# Two helices against a mixed surface: side chains at a MoaD/ThiS family interface

How does a small protein hold a surface that is greasy in one place, charged in the next, and fringed by exposed backbone? That is the problem here. The target is a MoaD/ThiS family protein from Chloroflexota; proteins of this family typically carry sulfur on a C-terminal Gly-Gly tail. The binder is a 65-residue minibinder that lays two helices across the site. The structures and binding outcomes below are all computed, not measured, so read each one as a prediction.

Target sequence: MPITVRLSDLLQTVAGIRGPLSITGHTPAECLQNLTAQYPRLRSWLYDEKGHLKPQIWLLVNGERIYATEMQRPLGEGDELFVIVAVLGG

Starting binder sequence: MSEEELKKKLEEMDRILEAAQKEFEKFKKWYEEKHGPISEEKLEAMEKSMLDFLADGLEDFLKED

The two are predicted to dock like this:
């Protein structure tokens, strides 16, 4: 099912796109896999060499932050996934 | 890589760095609104986190041929 995916301005610049994207996926993990398949440049900005999300990447589902343990939770029609760069420093 | 291709890649890198600076300021403002003034130590850590993120991403960006 299509999920609305929004990227921070920095990540939009990296990917060369503007505005929200429609990405197929049933979970946040699947949406990110499909996002990086469509925009390969994002892969190295989102994931480290071991395939884990970089510590600066936050994921928000409908404005609520989700964590690594929630990457497989189901998404429904109308859900939004925000991918932002959060530089907390520690 | 041709000289023209290198110039375009450097121009893309400049746009990425400019976007990162703006995004850092937005995140800093959000943090201050939510948590109050940022200590100097915390600000330095936030700056390092952004610089580490950029260095890692730009390294791979420069390897794209």
């Amino acid at each position: 099912m299509p999920i609305t995916v929004r990227l921070s301005d920095l990540l939009q610049t990296v990917a060369g796109i503007r505005g929200p994207l429609s990405i197929t996926g049933h979970t946040p993990a699947e949406c990110l896999q499909n996002l990086t398949a469509q925009y390969p440049r994002l892969r190295s900005w989102l994931y480290d060499e071991k395939g884990h999300l970089k510590p600066q990447i936050w994921l928000l589902v409908n404005g609520e932050r989700i964590y690594a343990t929630e990457m497989q939770r189901p998404l429904g029609e109308g859900d939004e996934l925000f991918v932002i760069v959060a530089v907390l420093g520690g | 890589m041709s000289e023209e291709e290198l110039k375009k890649k450097l121009e893309e890198m400049d746009r990425i760095l400019e976007a990162a600076q703006k995004e850092f300021e937005k995140f800093k403002k959000w943090y201050e609104e939510k948590h109050g003034p940022i200590s100097e130590e915390k600000l330095e850590a936030m700056e390092k986190s952004m610089l580490d993120f950029l260095a890692d991403g730009l390294e791979d960006f420069l390897k794209e041929d």

The target's nonpolar patch includes Leu10, Val14, Trp45, Val85, Val87 and Leu88. Around it sit charged residues, Asp9, Arg41 and Lys54, and the tail ends in Gly89 and Gly90. On the binder, helix 1 sets Ile16, Ala20 and Phe27 against nonpolar residues, while Glu12 pairs with target Arg41 and Lys26 with target Asp9. Helix 2 adds Met50, Phe53 and Leu54. Each variant below starts from the working design, the best binder so far, and you can guess its outcome before reading on.

## Glu23 to Asp, Lys28 to Tyr, Leu58 to Phe

Is binding lost with aspartate in place of Glu23, tyrosine in place of Lys28 and phenylalanine in place of Leu58? No, a plain gain is predicted, and this variant becomes the working design. In helix 1, Glu23 hydrogen-bonds to the target's Ser8 and to the backbone of Asp9 and Leu10. Asp23 keeps those bonds and packs on all three residues, though its charge now lies close to that of target Asp9. Tyr28, like the lysine before it, has no steady contact. In helix 2, Phe58 still packs on target Trp45, perhaps helped by the match of two aromatic rings. The three mutations arrive together, so none can claim the gain.

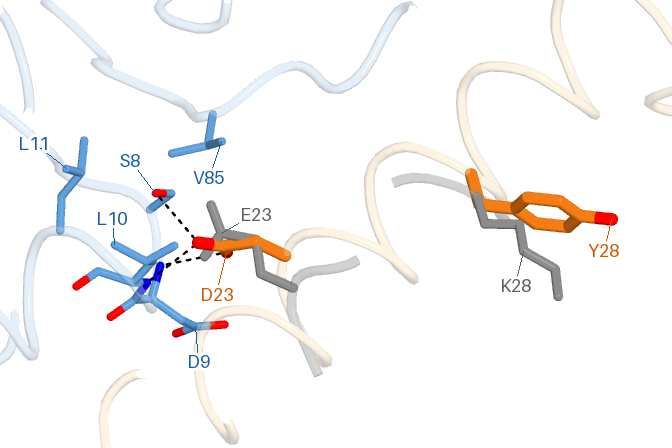
Close-up of aspartate in place of Glu23 and tyrosine in place of Lys28, old side chains gray, new ones orange, and target residues including Ser8, Asp9 and Leu10 blue. Only one of the repeated predictions is pictured each time, with dashes for its possible hydrogen bonds; the description keeps to bonds found in a majority of the models.

## Phe24 to Trp, Phe53 to Tyr

Evaluate tryptophan in place of Phe24 with tyrosine in place of Phe53: better binder, worse binder, or equivalent? Worse, according to the prediction, so the working design stands. Trp24, in helix 1, still packs on target Val87. Tyr53, in helix 2, keeps every contact of the phenylalanine, from Leu10 to Val85, and its side chain adds a hydrogen bond to the backbone of Trp45. Elsewhere, binder Ala45 loses target Gly89 and binder Leu54 loses target Trp45. Those losses may matter, but the contacts at the mutated positions don't explain the decline.

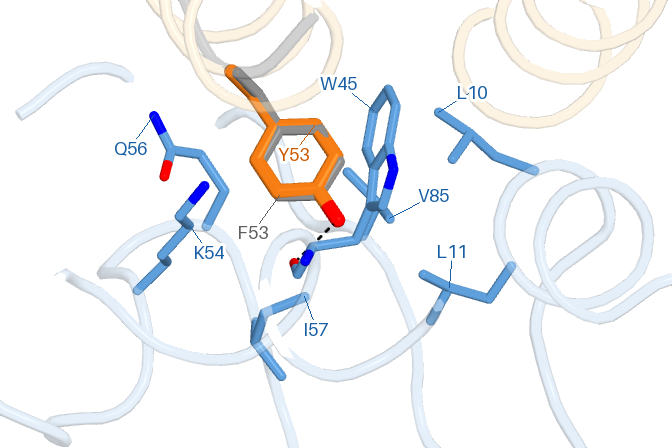
Close-up of tyrosine in place of Phe53, with target residues including Leu10, Trp45, Gln56 and Val85.

## Ile16 to Leu, Phe53 to Val, Gly57 to Leu

Does the variant with leucine in place of Ile16, valine in place of Phe53 and leucine in place of Gly57 weaken or strengthen the association of the binder with the target? It weakens it, by a large predicted margin, and is set aside. Leu16 touches the same four target residues as Ile16: Leu10, Thr13, Val14 and Trp45. Leu57 gains packing on Trp45. The striking change is at 53, where phenylalanine reaches six target residues and valine only Gln56. A likely reason is size: valine is too small to fill the space. Even so, the three mutations are not separated.

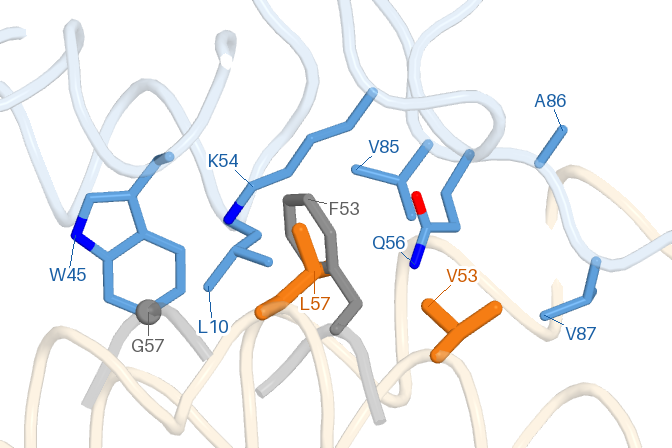
Close-up of valine in place of Phe53 and leucine in place of Gly57, with target residues including Trp45, Lys54, Gln56 and Val85.

## Asp23 to Glu, Ser49 to Gln

Is glutamate in place of Asp23, with glutamine in place of Ser49, expected to increase the affinity of the binder for the target? No; a decrease is expected, and the working design keeps both residues. Glu23 retains the hydrogen bonds to target Ser8 and to the backbone of Asp9 and Leu10, but packs only on Leu10. Gln49, in helix 2, looks richer on paper: its backbone still bonds to target Gln56, and its side chain adds bonds to the backbone of Leu88 and Gly89. Extra polar contacts evidently don't guarantee a better prediction, perhaps because a longer, flexible side chain pays to be held still.

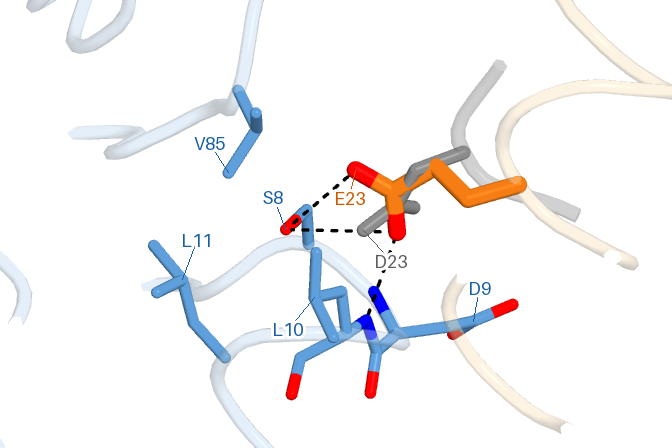
Close-up of glutamate in place of Asp23, with target residues including Ser8, Asp9 and Leu10.

## Ile16 to Ala, Asp56 to Lys

Is binding lost with alanine in place of Ile16 and lysine in place of Asp56? Yes, the model expects binding to decline, and neither mutation is kept. Ile16 sits in helix 1 against target Leu10, Thr13, Val14 and Trp45; Ala16 only grazes the first three and misses Trp45. In helix 2, Asp56 lies near target Lys54, and Lys56 puts a second positive charge there. Lost nonpolar bulk and a less suitable charge are both plausible causes, and this variant cannot tell them apart.

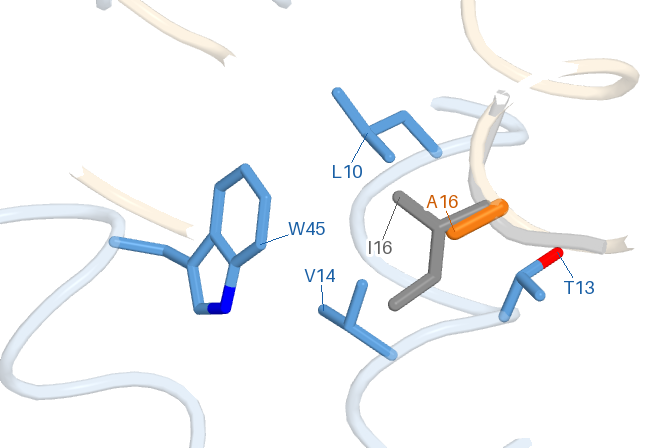
Close-up of alanine in place of Ile16, with target residues Leu10, Thr13, Val14 and Trp45.

## Ile16 to Leu, Ala20 to His

Evaluate leucine in place of Ile16 with histidine in place of Ala20: better binder, worse binder, or equivalent? A much worse binder, by prediction, so the working design is unchanged. Leu16 holds target Leu10, Thr13 and Val14 but loses Trp45. One turn along helix 1, Ala20 packs neatly on target Leu10, whereas His20 has only a glancing contact with it. A bulkier, more polar ring probably suits that nonpolar spot poorly. Binder Lys42 also loses its hydrogen bond to the backbone of target Leu88.

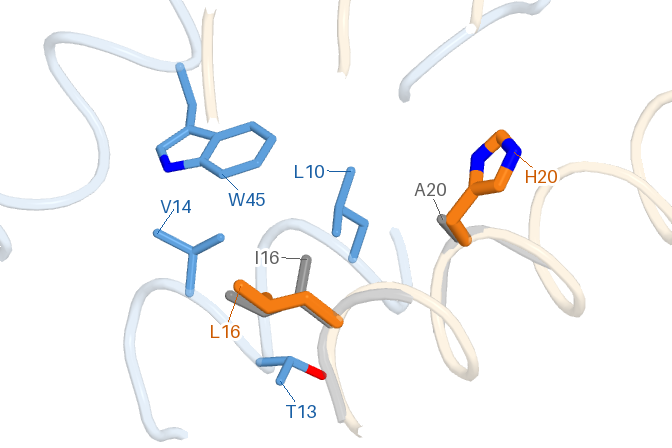
Close-up of leucine in place of Ile16 and histidine in place of Ala20, with target residues Leu10, Thr13, Val14 and Trp45.

## Gly57 to Arg, Phe58 to Trp, Phe61 to Gln

Does the variant with arginine in place of Gly57, tryptophan in place of Phe58 and glutamine in place of Phe61 weaken or strengthen the association of the binder with the target? It weakens it greatly, the prediction says, and the working design carries on. Arg57 does win a hydrogen bond to target Ser44 and packing on Trp45, but it brings its positive charge near target Lys54. Trp58 loses the steady packing that Phe58 has on Trp45, and Gln61 hardly meets Arg41, where Phe61 packs. The new contacts of Arg57 apparently don't repay these losses at the end of helix 2.

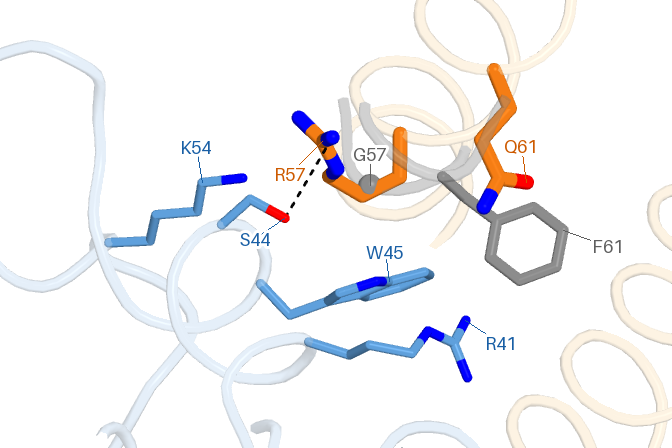
Close-up of arginine in place of Gly57 and glutamine in place of Phe61, with target residues Arg41, Ser44, Trp45 and Lys54.

## Tyr31 to Met, Leu54 to Tyr

Is methionine in place of Tyr31, with tyrosine in place of Leu54, expected to increase the affinity of the binder for the target? No; a large decrease is expected, and both original residues stay. Tyr31, late in helix 1, packs on target Leu88, while Met31 finds no steady partner. In helix 2, Leu54 packs on target Trp45, and Tyr54 shifts to Leu10. The bulkier tyrosine may not fit where leucine does, but either mutation could be behind the drop.

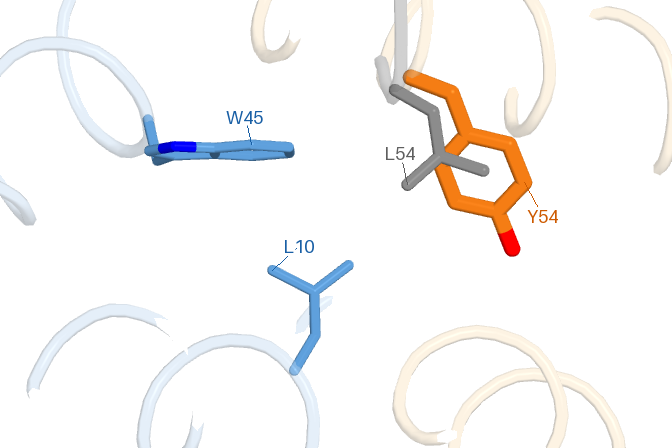
Close-up of tyrosine in place of Leu54, with target residues Leu10 and Trp45.

## Phe27 to Met, Met46 to Trp, Phe53 to His

Is binding lost with methionine in place of Phe27, tryptophan in place of Met46 and histidine in place of Phe53? Yes, a steep decline is predicted, and the working design remains as it was. Phe27 spans target Trp58, Ala86, Val87 and Leu88; Met27 keeps only Ala86. Trp46 holds Val87 and adds Leu88. His53 hydrogen-bonds to the backbone of Trp45 but gives up Leu10, Lys54 and Ile57. A polar ring seems a poor trade for phenylalanine in this largely nonpolar setting, though the blame is shared among three mutations.

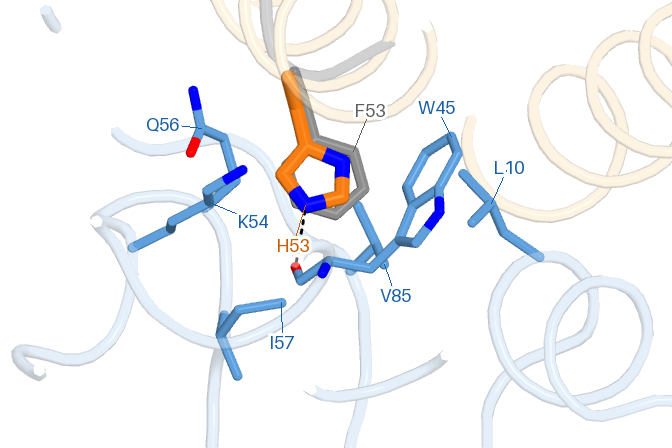
Close-up of histidine in place of Phe53, with target residues including Leu10, Trp45, Gln56 and Val85.

## Phe27 to Asn, Tyr31 to Phe, Phe53 to Tyr

Evaluate asparagine in place of Phe27, phenylalanine in place of Tyr31 and tyrosine in place of Phe53: better binder, worse binder, or equivalent? Roughly equivalent, by prediction, and with no gain the working design is retained. Asn27 loses target Trp58, but its side chain hydrogen-bonds to the backbone of Val85 and Val87. Phe31 packs on Leu88 just as Tyr31 does. Tyr53 again keeps all the phenylalanine's contacts and bonds to the backbone of Trp45. New polar contacts may offset lost nonpolar ones here.

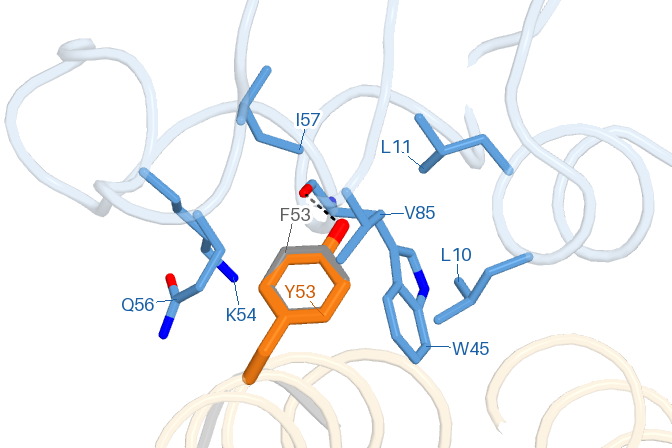
Close-up of tyrosine in place of Phe53, with target residues including Leu10, Trp45, Gln56 and Val85.

## Glu12 to Ala, Phe53 to Met, Leu54 to Tyr

Does the variant with alanine in place of Glu12, methionine in place of Phe53 and tyrosine in place of Leu54 weaken or strengthen the association of the binder with the target? It weakens it, and the predicted loss is large, so nothing carries forward. Glu12, near the start of helix 1, forms a salt bridge with target Arg41, and uncharged Ala12 cannot. Met53 keeps Trp45, Gln56, Ile57 and Val85 but drops Leu10 and Lys54. Tyr54 has only a faint touch on Leu10 and Trp45. The missing charge pair is one likely contributor among several.

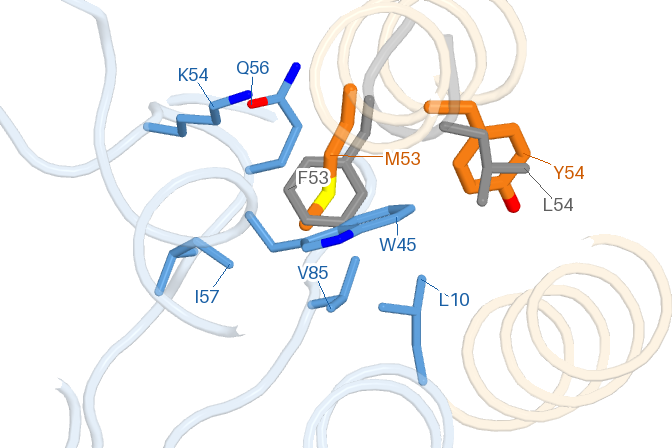
Close-up of methionine in place of Phe53 and tyrosine in place of Leu54, with target residues including Leu10, Trp45, Gln56 and Val85.

## Ala45 to Val, Met46 to Phe

Is valine in place of Ala45, with phenylalanine in place of Met46, expected to increase the affinity of the binder for the target? No; a decrease is expected, and the working design holds its place. Small Ala45 packs on target Gly89, near the tail's end, and Val45 has no steady contact there. Phe46 keeps Val87 and gains Leu88. The extra bulk at 45 may crowd the tail, and nearby Lys42 of the binder loses its bond to the backbone of Leu88.

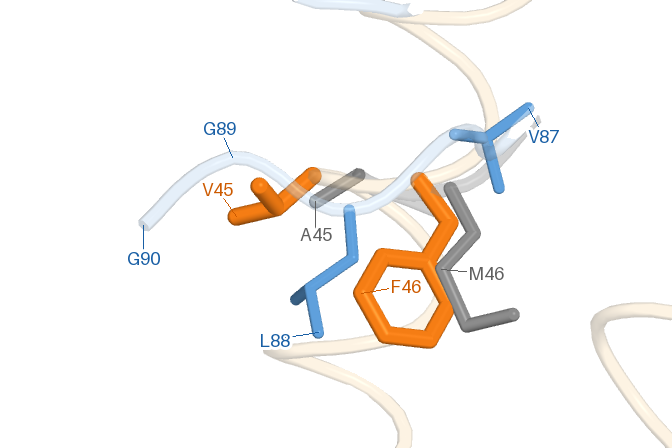
Close-up of phenylalanine in place of Met46 and valine in place of Ala45, with target residues Val87, Leu88, Gly89 and Gly90.

## Ile16 to Pro, Phe58 to Leu

Is binding lost with proline in place of Ile16 and leucine in place of Phe58? Yes, a severe loss is predicted, and both mutations are dropped. Pro16 barely meets target Leu10 and Thr13, and Glu12 loses its salt bridge with Arg41. Proline disrupts helices, and position 16 lies inside helix 1, so that is the likelier culprit. Leu58 still packs on Trp45.

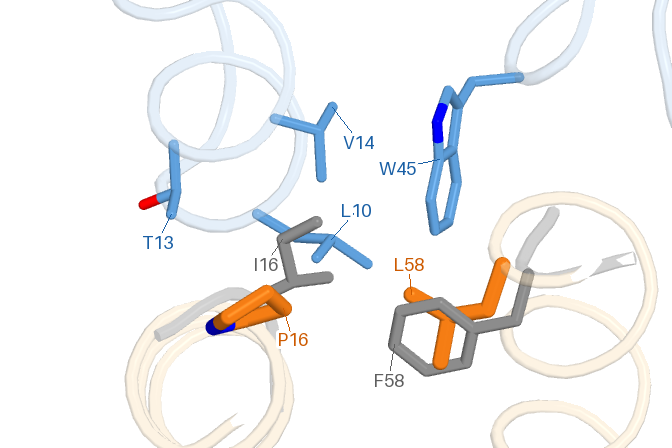
Close-up of proline in place of Ile16 and leucine in place of Phe58, with target residues Leu10, Thr13, Val14 and Trp45.

## Phe53 to Leu, Phe61 to Ile

Evaluate leucine in place of Phe53 with isoleucine in place of Phe61: better binder, worse binder, or equivalent? A better binder, by prediction, and it becomes the new working design. Leu53 touches fewer target residues than Phe53, keeping Trp45, Gln56 and Val85. Ile61 still packs on Arg41. Nearby, binder Met50 gains Leu10 and binder Asp60 gains a hydrogen bond to Ser44. Perhaps the smaller side chains let their neighbors settle closer, but the contacts don't show which mutation helps.

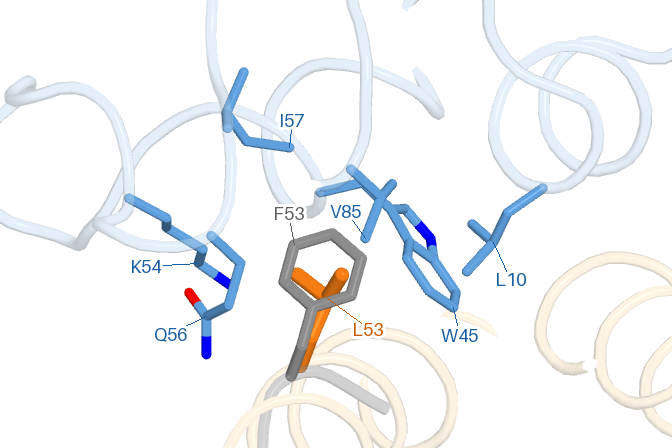
Close-up of leucine in place of Phe53, with target residues including Leu10, Trp45, Gln56 and Val85.

## Arg15 to Glu, Phe27 to Met, Asp60 to Asn

Does the variant with glutamate in place of Arg15, methionine in place of Phe27 and asparagine in place of Asp60 weaken or strengthen the association of the binder with the target? It does neither to any clear degree, the model predicts, so the working design stays. Residue 15 only brushes target Thr13 either way. Met27 keeps Ala86 and Leu88 but loses Trp58 and Val87. Asn60 still packs on Ser44 without the hydrogen bond. Binder Trp30 picks up Leu88, which may soften these losses.

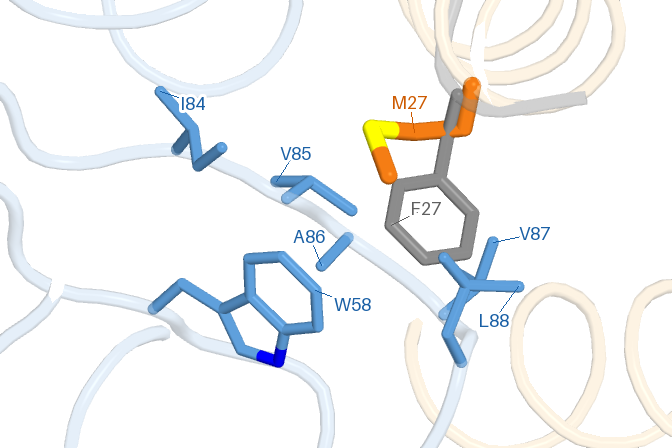
Close-up of methionine in place of Phe27, with target residues including Trp58, Ala86, Val87 and Leu88.

## Ala19 to Asn, Lys42 to Trp, Leu53 to Arg

Is asparagine in place of Ala19, with tryptophan in place of Lys42 and arginine in place of Leu53, expected to increase the affinity of the binder for the target? No; a large decrease is expected, and the working design is kept. The model cannot settle how this variant sits on the target, so its new contacts can't be read. What is at stake is clear: Ala19 packs on Asp9, Lys42 bonds to the backbone of Leu88, and Leu53 packs on Trp45, Gln56 and Val85. A charged arginine in that last, mostly nonpolar setting is a plausible problem.

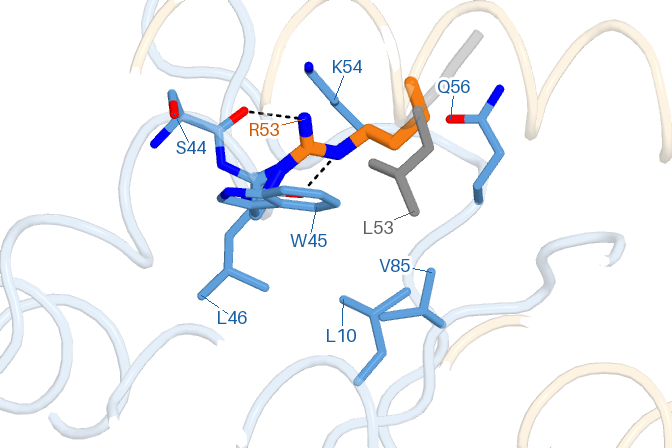
Close-up of arginine in place of Leu53, with target residues including Trp45, Lys54, Gln56 and Val85.

## The design that emerges

The best design overall carries Asp23, Tyr28, Leu53, Phe58 and Ile61, and is predicted to bind far better than the starting one.

Final binder sequence: MSEEELKKKLEEMDRILEAAQKDFEKFYKWYEEKHGPISEEKLEAMEKSMLDLLADGFEDILKED

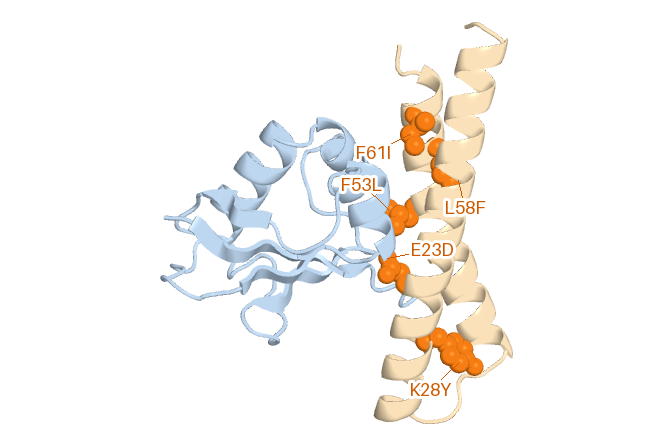
The whole final complex, target pale blue and binder pale orange, with the side chains that differ from the starting design as orange spheres.

## What this target wants from a binder

The predictions favor a nonpolar core with charges at its rim. At binder position 16, isoleucine fits against target Leu10, Thr13, Val14 and Trp45; every variant with alanine, leucine or proline there fares worse, always alongside other mutations. Position 53 favors a nonpolar side chain of middling size: leucine appears in the best design, while valine, methionine, histidine and arginine all appear in much weaker variants. Tyrosine there gives mixed results. Leucine at 54 and phenylalanine at 58 suit target Trp45, and small alanines suit positions 20 and 45.

Around that core, Glu12 answers target Arg41, Lys26 answers Asp9, and Asp23 reaches Ser8 and nearby backbone. Aspartate at 23 is in the better variant both times it is compared with glutamate, though never alone. Position 27 is more forgiving, since asparagine and methionine can each appear without a clear loss.

The things to avoid are proline within helix 1, positive charge beside target Lys54, and bulk where alanine fits. Be wary, too, of counting a new hydrogen bond as a gain: several variants win one and are still predicted to bind less well.